Interviewer: What surface does this nanobody cover on its target, a bacterial KaiB domain-containing protein?

The target: MCKQYQLKLYVTGDTPRSQRAIANLYRICDQELPGQYQITVIDVTKSPQLAEAEHILVTPTLIKEFPNPVQRIVGDLSDTETVLWGLNIGISFKQD

The starting nanobody: QVKLQQSGGGLVQPGGSLRLSCAASESIRGFLAMGWYRQAPGNQRELVATIFSDLPPEYADSVKGRFTISRDNAKNTVYLQMNNLEPGDTAVYYCNLKVLRSGLRVENYWGQGTQVTVSS

Co-folded model of the target and the binder:
């Protein structure tokens, strides 16, 4: 029985850096969490109250809100293992 | 809405080659990610190959060295060249296109699927 991962990615504007982070996140999730994730992308320039409430100091910032524990990482998400380790995603997925 | 039209599958002997095509109804110059996935009966859909806008292609370990993903932006088409095919490559192959729209909304499009059968 797989739990659905709920992920929020905070970015600044529609820039190549934001696009890379979004693309990397979807790639990692399609590879490691097929059918088991929901991703919400939040542009801090359009939702400054959300970014302030979560204390987003740099972008991209990725937050795993579910399952517990809540964890976050910063960066463009280019390294799959760093993302998996940083979000404590499934012990079985770390076999890659 | 983007429509994806796949072509190029079929029946082939082990060791043979096929080229799959996936034509998009809109420009793919600004795509977020393009990929090929496959699903054999009784299995989950698995990633085969993917292109990100500014990164090198990535491949599943099982197809490295045999499969090549590429694109032709002028034709709005992504390709999967499959060489040295094995019976284990038998599956329905799906192209996938992720498009970033205004508001940073990611739209996820799938082709209709094409059967690839590798048998003696």
């Amino acid at each position: 029985m797989c739990k659905q991962y709920q992920l929020k990615l905070y970015v600044t504007g529609d820039t190549p850096r934001s696009q890379r982070a979004i693309a990397n996140l979807y790639r990692i999730c399609d590879q490691e969490l097929p059918g088991q994730y929901q991703i919400t992308v939040i542009d801090v320039t359009k939702s400054p109250q959300l970014a302030e409430a979560e204390h987003i100091l740099v972008t991209p910032t990725l937050i795993k809100e579910f399952p517990n524990p809540v964890q976050r990482i910063v960066g463009d998400l280019s390294d799959t293992e760093t993302v998996l380790w940083g979000l404590n995603i499934g012990i079985s997925f770390k076999q890659d | 809405q983007v429509k994806l039209q796949q072509s190029g599958g079929g029946l082939v002997q082990p060791g043979g080659s096929l080229r799959l095509s996936c034509a998009a109804s809109e420009s793919i110059r600004g795509f977020l990610a393009m990929g090929w996935y496959r699903q054999a009966p009784g299995n989950q859909r698995e990633l085969v190959a993917t292109i990100f806008s500014d990164l090198p292609p990535e491949y599943a370990d099982s197809v490295k060295g045999r499969f090549t993903i590429s694109r032709d932006n002028a034709k709005n088409t992504v390709y999967l060249q499959m060489n040295n095919l094995e019976p284990g490559d038998t599956a329905v192959y799906y192209c996938n296109l992720k498009v970033l729209r205004s508001g940073l909304r990611v739209e996820n499009y799938w082709g209709q699927g094409t059967q690839v059968t590798v048998s003696s």

Designer: Mostly a helical face running from target Gln19 to Gln31, plus loop residue Asp14 and strand residues Val41 and Asp43. Numbering is sequential along each chain, without an antibody scheme. All structures and outcomes here are computed, not measured.

Interviewer: Binder Val106, in CDR3, rests against target Tyr26. Is Val106Leu harmful or helpful?

Designer: Neither; it is predicted to be roughly neutral, so valine stays. Leucine keeps the Tyr26 contact, apparently doing the same job, though binder Leu32 loses target Ile22.

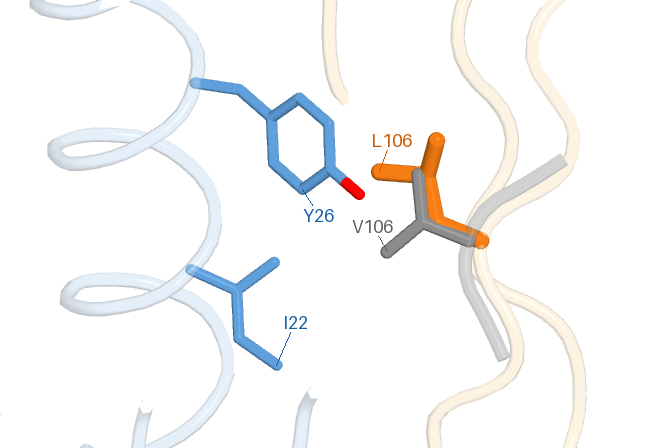
Val106Leu, with the old side chain gray, the new one orange, and target Ile22 and Tyr26 blue. Only one of the repeated predictions is pictured each time, with dashes for its possible hydrogen bonds; the text counts only contacts that most of the models share.

Interviewer: Binder Asp54, in CDR2, forms a salt bridge with target Arg20. Is Asp54Gln an improvement?

Designer: Yes, a predicted improvement, and it becomes the working design. Glutamine lies against Arg20, and being neutral, it may cost less to withdraw from water.

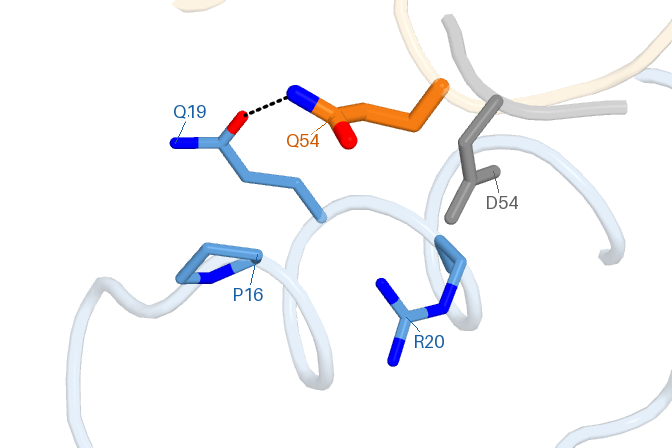
Asp54Gln with target Pro16, Gln19 and Arg20.

Interviewer: In CDR3, Leu100 touches target Gln19. Would Leu100Asn help or hurt?

Designer: Hurt badly, the prediction says. No reliable binding arrangement emerges, perhaps because this spot needs a nonpolar side chain.

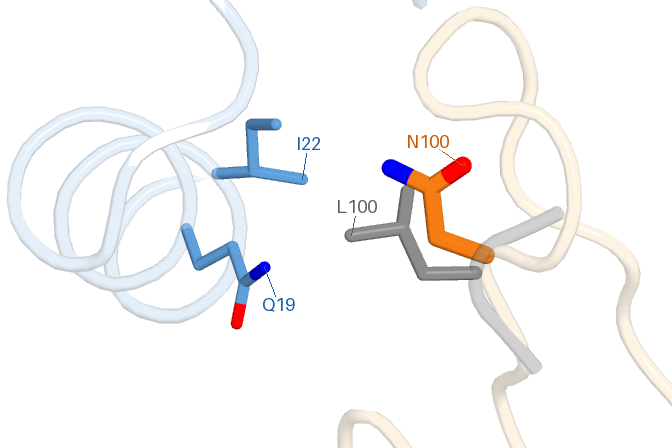
Leu100Asn laid onto the earlier pose, with target Gln19 and Ile22.

Interviewer: Is binding diminished when Leu100Pro replaces that same Gln19 contact?

Designer: Yes, predicted binding falls sharply, again without a dependable pose. Proline lacks leucine's reach and may distort the loop.

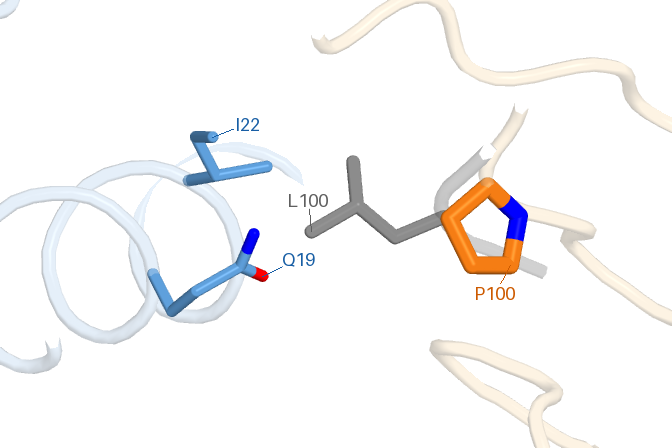
Leu100Pro with target Gln19 and Ile22.

Interviewer: Asn108, in CDR3, has no steady target contact. Should the Asn108Gln mutant bind worse than the working design?

Designer: No, it is expected to bind far better, and the edit is kept. The longer side chain only grazes target Tyr26 and Tyr37, while binder Leu100 gains target Ile22. The loop may sit better, but these contacts hardly explain so large a gain.

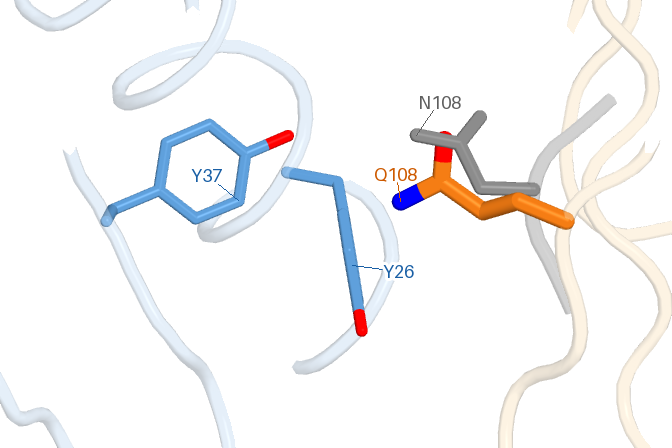
Asn108Gln with target Tyr26 and Tyr37.

Interviewer: Leu104, in CDR3, nestles against target Asp14, Val41 and Asp43. What happens with Leu104Phe?

Designer: Modelled binding goes far down. The ring keeps those partners and adds target Val11, Gly13 and Ile22, but binder Leu100 loses target Gln19. The bulk may unsettle the loop.

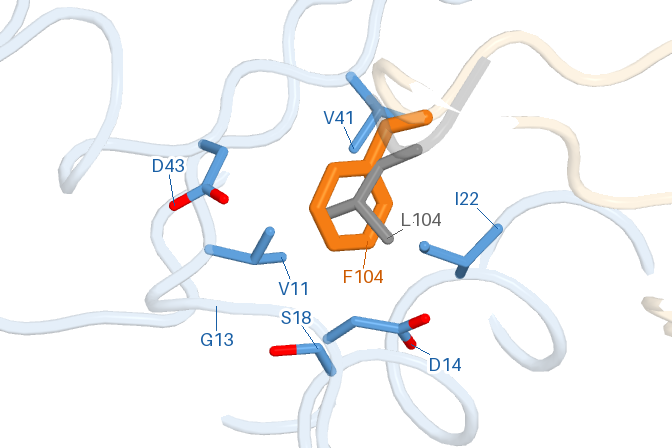
Leu104Phe with target Val11, Gly13, Asp14, Ile22, Val41 and Asp43.

Interviewer: Leu55, in CDR2, contacts target Arg20, Ala23 and Asn24. Is Leu55Phe harmful or helpful?

Designer: Very harmful, as modelled. The pose shifts, putting phenylalanine against target Pro16, Gln19 and Arg20. Binder Gln108 gains hydrogen bonds to target Asp30 and Tyr37, but the binder's own Tyr37 loses its bond to Asp30. Binder Phe52 and Gln54 also leave target Arg27 and Arg20, respectively. The ring probably doesn't fit the original arrangement.

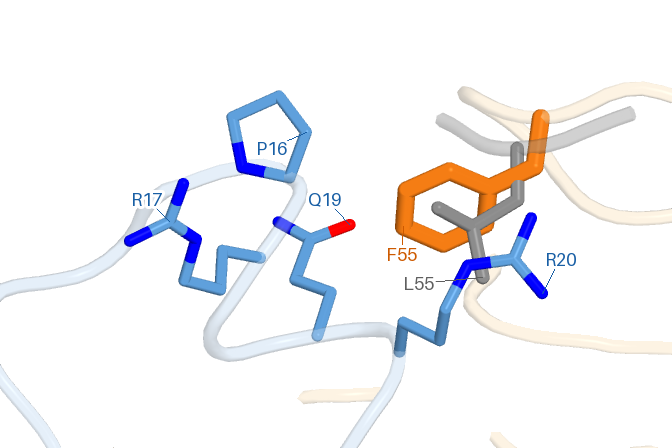
Leu55Phe, the old binder laid onto the new pose, with target Pro16, Arg17, Gln19 and Arg20.

Interviewer: Binder Gln54 now hydrogen-bonds to target Gln19 and touches Arg20. Is the reversal, Gln54Asp, an improvement?

Designer: No, a large predicted step backward. Aspartate finds no steady partner, binder Leu55 loses target Ala23 and Asn24, and binder Leu100 loses target Ile22. Glutamine may help seat the surrounding interface.

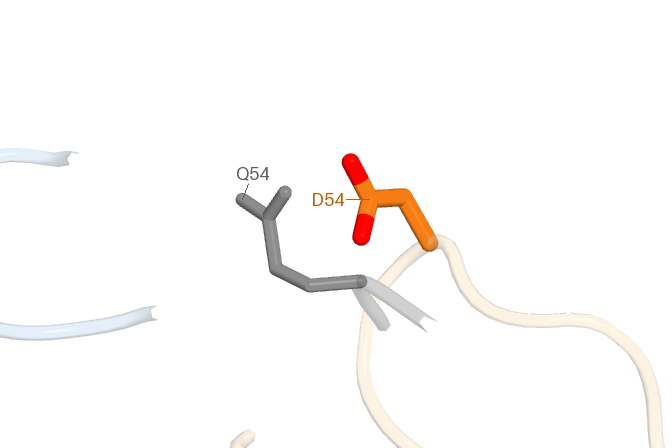
Gln54Asp, the old binder laid onto the new pose, with no target residue close enough to draw.

Interviewer: Back to binder Leu104, against target Asp14, Val41 and Asp43. Would Leu104Val help or hurt?

Designer: It is predicted to hurt greatly. Valine keeps those neighbors and adds target Val11 and Ile22, so the contacts don't explain the drop.

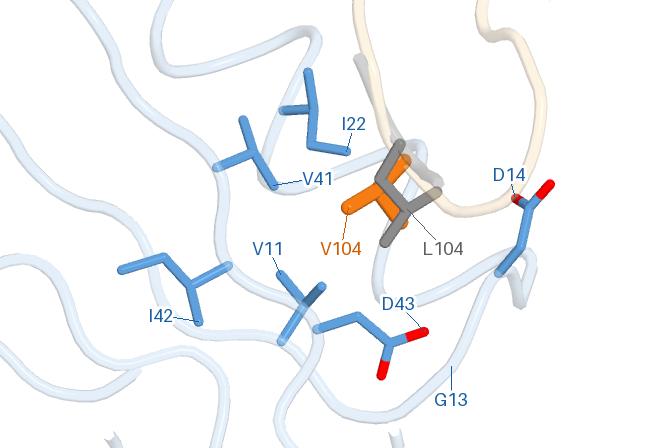
Leu104Val with target Val11, Asp14, Ile22, Val41 and Asp43.

Interviewer: Is binding diminished by Val106Tyr, which replaces the valine beside target Tyr26?

Designer: Yes, severely in the prediction, which yields no trustworthy pose. Since leucine is tolerated, tyrosine may be too bulky or too polar.

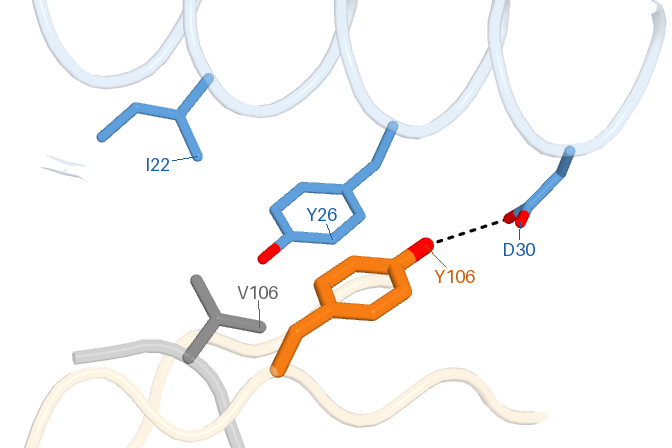
Val106Tyr with target Ile22, Tyr26 and Asp30.

Interviewer: Lys98, in CDR3, lies along target Tyr26 and forms a salt bridge with Asp30. Should the Lys98Val mutant bind worse?

Designer: Yes, it is expected to be far worse, and it cannot be placed confidently on the target. Valine has neither lysine's charge nor its reach, which probably both matter.

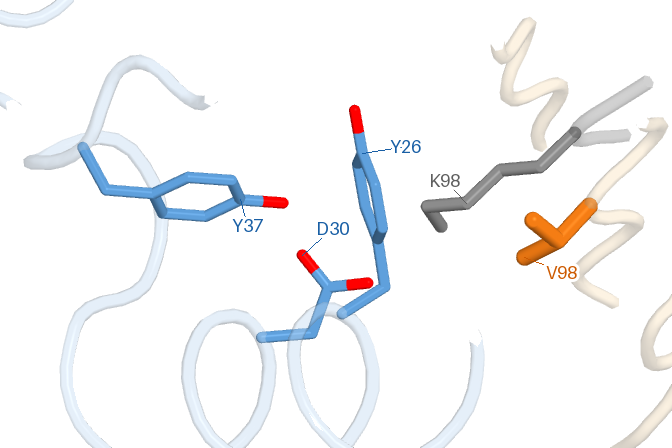
Lys98Val with target Tyr26, Asp30 and Tyr37.

Interviewer: What happens with Leu104His, where leucine meets target Asp14, Val41 and Asp43?

Designer: Computed binding drops steeply. Histidine retains those contacts, reaches target Val11 and Ile22, and hydrogen-bonds to the Gly13 backbone. That bond may not repay the cost of burying a polar ring.

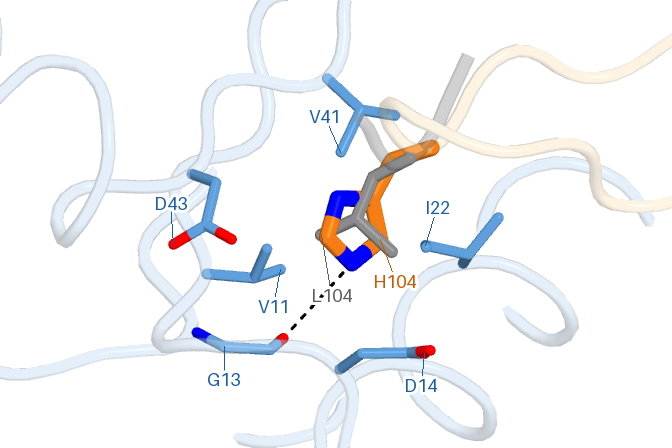
Leu104His with target Val11, Gly13, Asp14, Ile22, Val41 and Asp43.

Interviewer: Leu104Gly removes the side chain from that same patch. Harmful or helpful?

Designer: Very harmful, by prediction. Glycine makes a backbone-to-backbone hydrogen bond with target Val41, but the nanobody shifts. Its Leu32, Phe52 and Gln54 lose target Ala23, Arg27 and Arg20, respectively. Leucine's particular shape seems to anchor the loop.

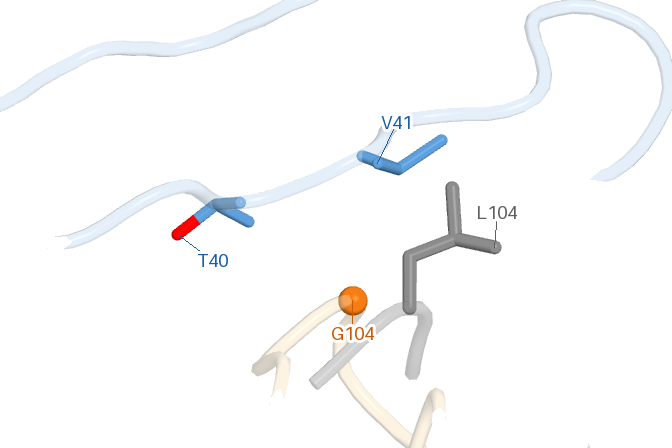
Leu104Gly, the old binder laid onto the new pose, with target Thr40 and Val41.

Interviewer: Glu58, in CDR2, currently leans on target Arg27. Is Glu58Tyr an improvement over the working design?

Designer: Yes, a computed improvement, and it is carried forward. Tyrosine touches target Arg27 and Gln31, hydrogen-bonding to the latter. Binder Gln54 gains packing against target Gln19, while binder Leu55 loses target Ala23 and Asn24. The ring plausibly gives the long arginine and glutamine side chains a broad surface to rest on.

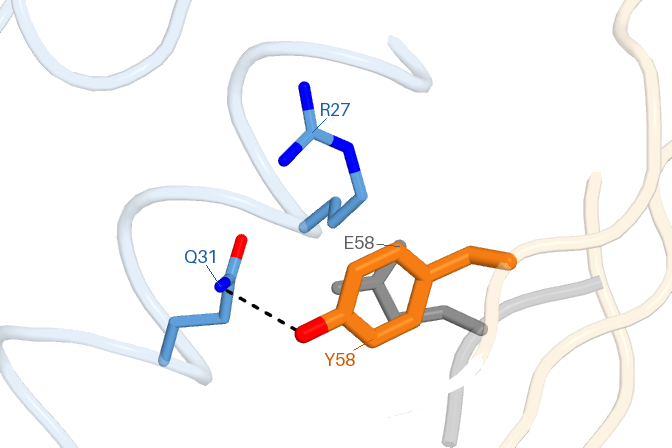
Glu58Tyr with target Arg27 and Gln31.

Interviewer: Binder Lys98 still touches target Tyr26 and pairs with Asp30. Would Lys98Asn help or hurt?

Designer: Hurt, as modelled. Asparagine only brushes both. Binder Gln108 picks up Tyr26 and a hydrogen bond to Asp30, but binder Tyr37 and Tyr58 lose their hydrogen bonds to the target. Neutral amides apparently cannot replace the salt bridge.

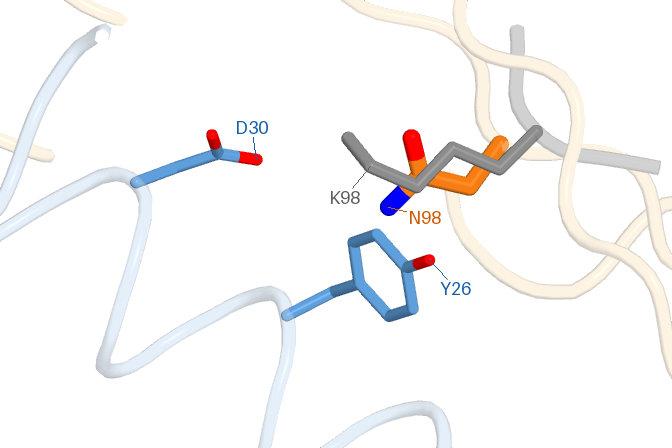
Lys98Asn with target Tyr26 and Asp30.

Interviewer: Binder Tyr58 contacts target Arg27 and hydrogen-bonds to Gln31. Is binding diminished in the Tyr58Phe mutant?

Designer: No, predicted binding is about the same, and tyrosine stays. Phenylalanine touches both residues without the hydrogen bond, suggesting that the ring matters more than the hydroxyl.

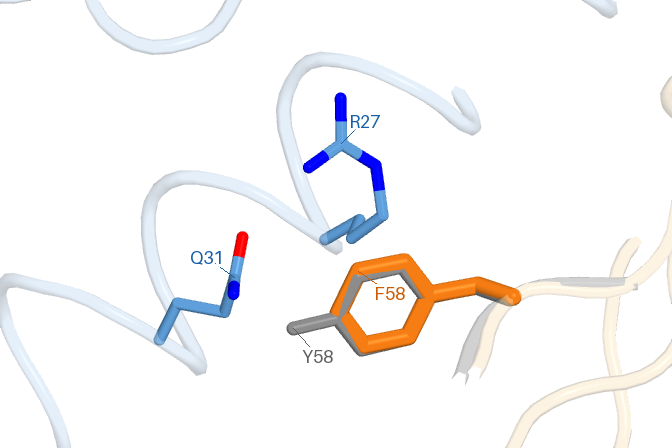
Tyr58Phe with target Arg27 and Gln31.

Interviewer: Which design comes out best overall?

Designer: Asp54Gln + Glu58Tyr + Asn108Gln. It has a confidently modelled interface and is predicted to bind far better than the starting nanobody.

Its sequence: QVKLQQSGGGLVQPGGSLRLSCAASESIRGFLAMGWYRQAPGNQRELVATIFSQLPPYYADSVKGRFTISRDNAKNTVYLQMNNLEPGDTAVYYCNLKVLRSGLRVEQYWGQGTQVTVSS

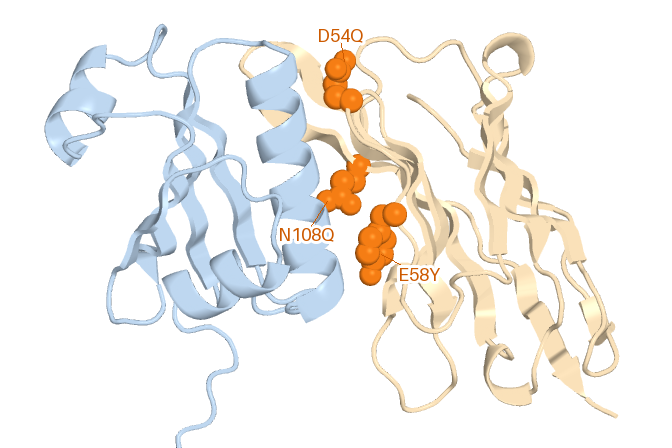
The final complex, target pale blue and binder pale orange, with binder Gln54, Tyr58 and Gln108 as orange spheres.

Interviewer: So what does this target want from a binder?

Designer: In CDR3, the predictions favor Lys98 to pair with target Asp30, Leu100 against target Gln19 and Ile22, and Leu104 against target Asp14, Val41 and Asp43. Beside target Tyr26, they favor valine or leucine at 106 and glutamine at 108.

In CDR2, they favor glutamine over aspartate at 54, despite the nearby target Arg20, and an aromatic ring at 58 across target Arg27 and Gln31. Binder Leu32, Tyr37 and Phe52 also contact the helix, though no edit tests them.

They disfavor removing the lysine at 98, putting asparagine or proline at 100, shrinking 104, and placing aromatic rings at 55, 104 or 106. As position 104 shows, touching more of the target need not mean better predicted binding.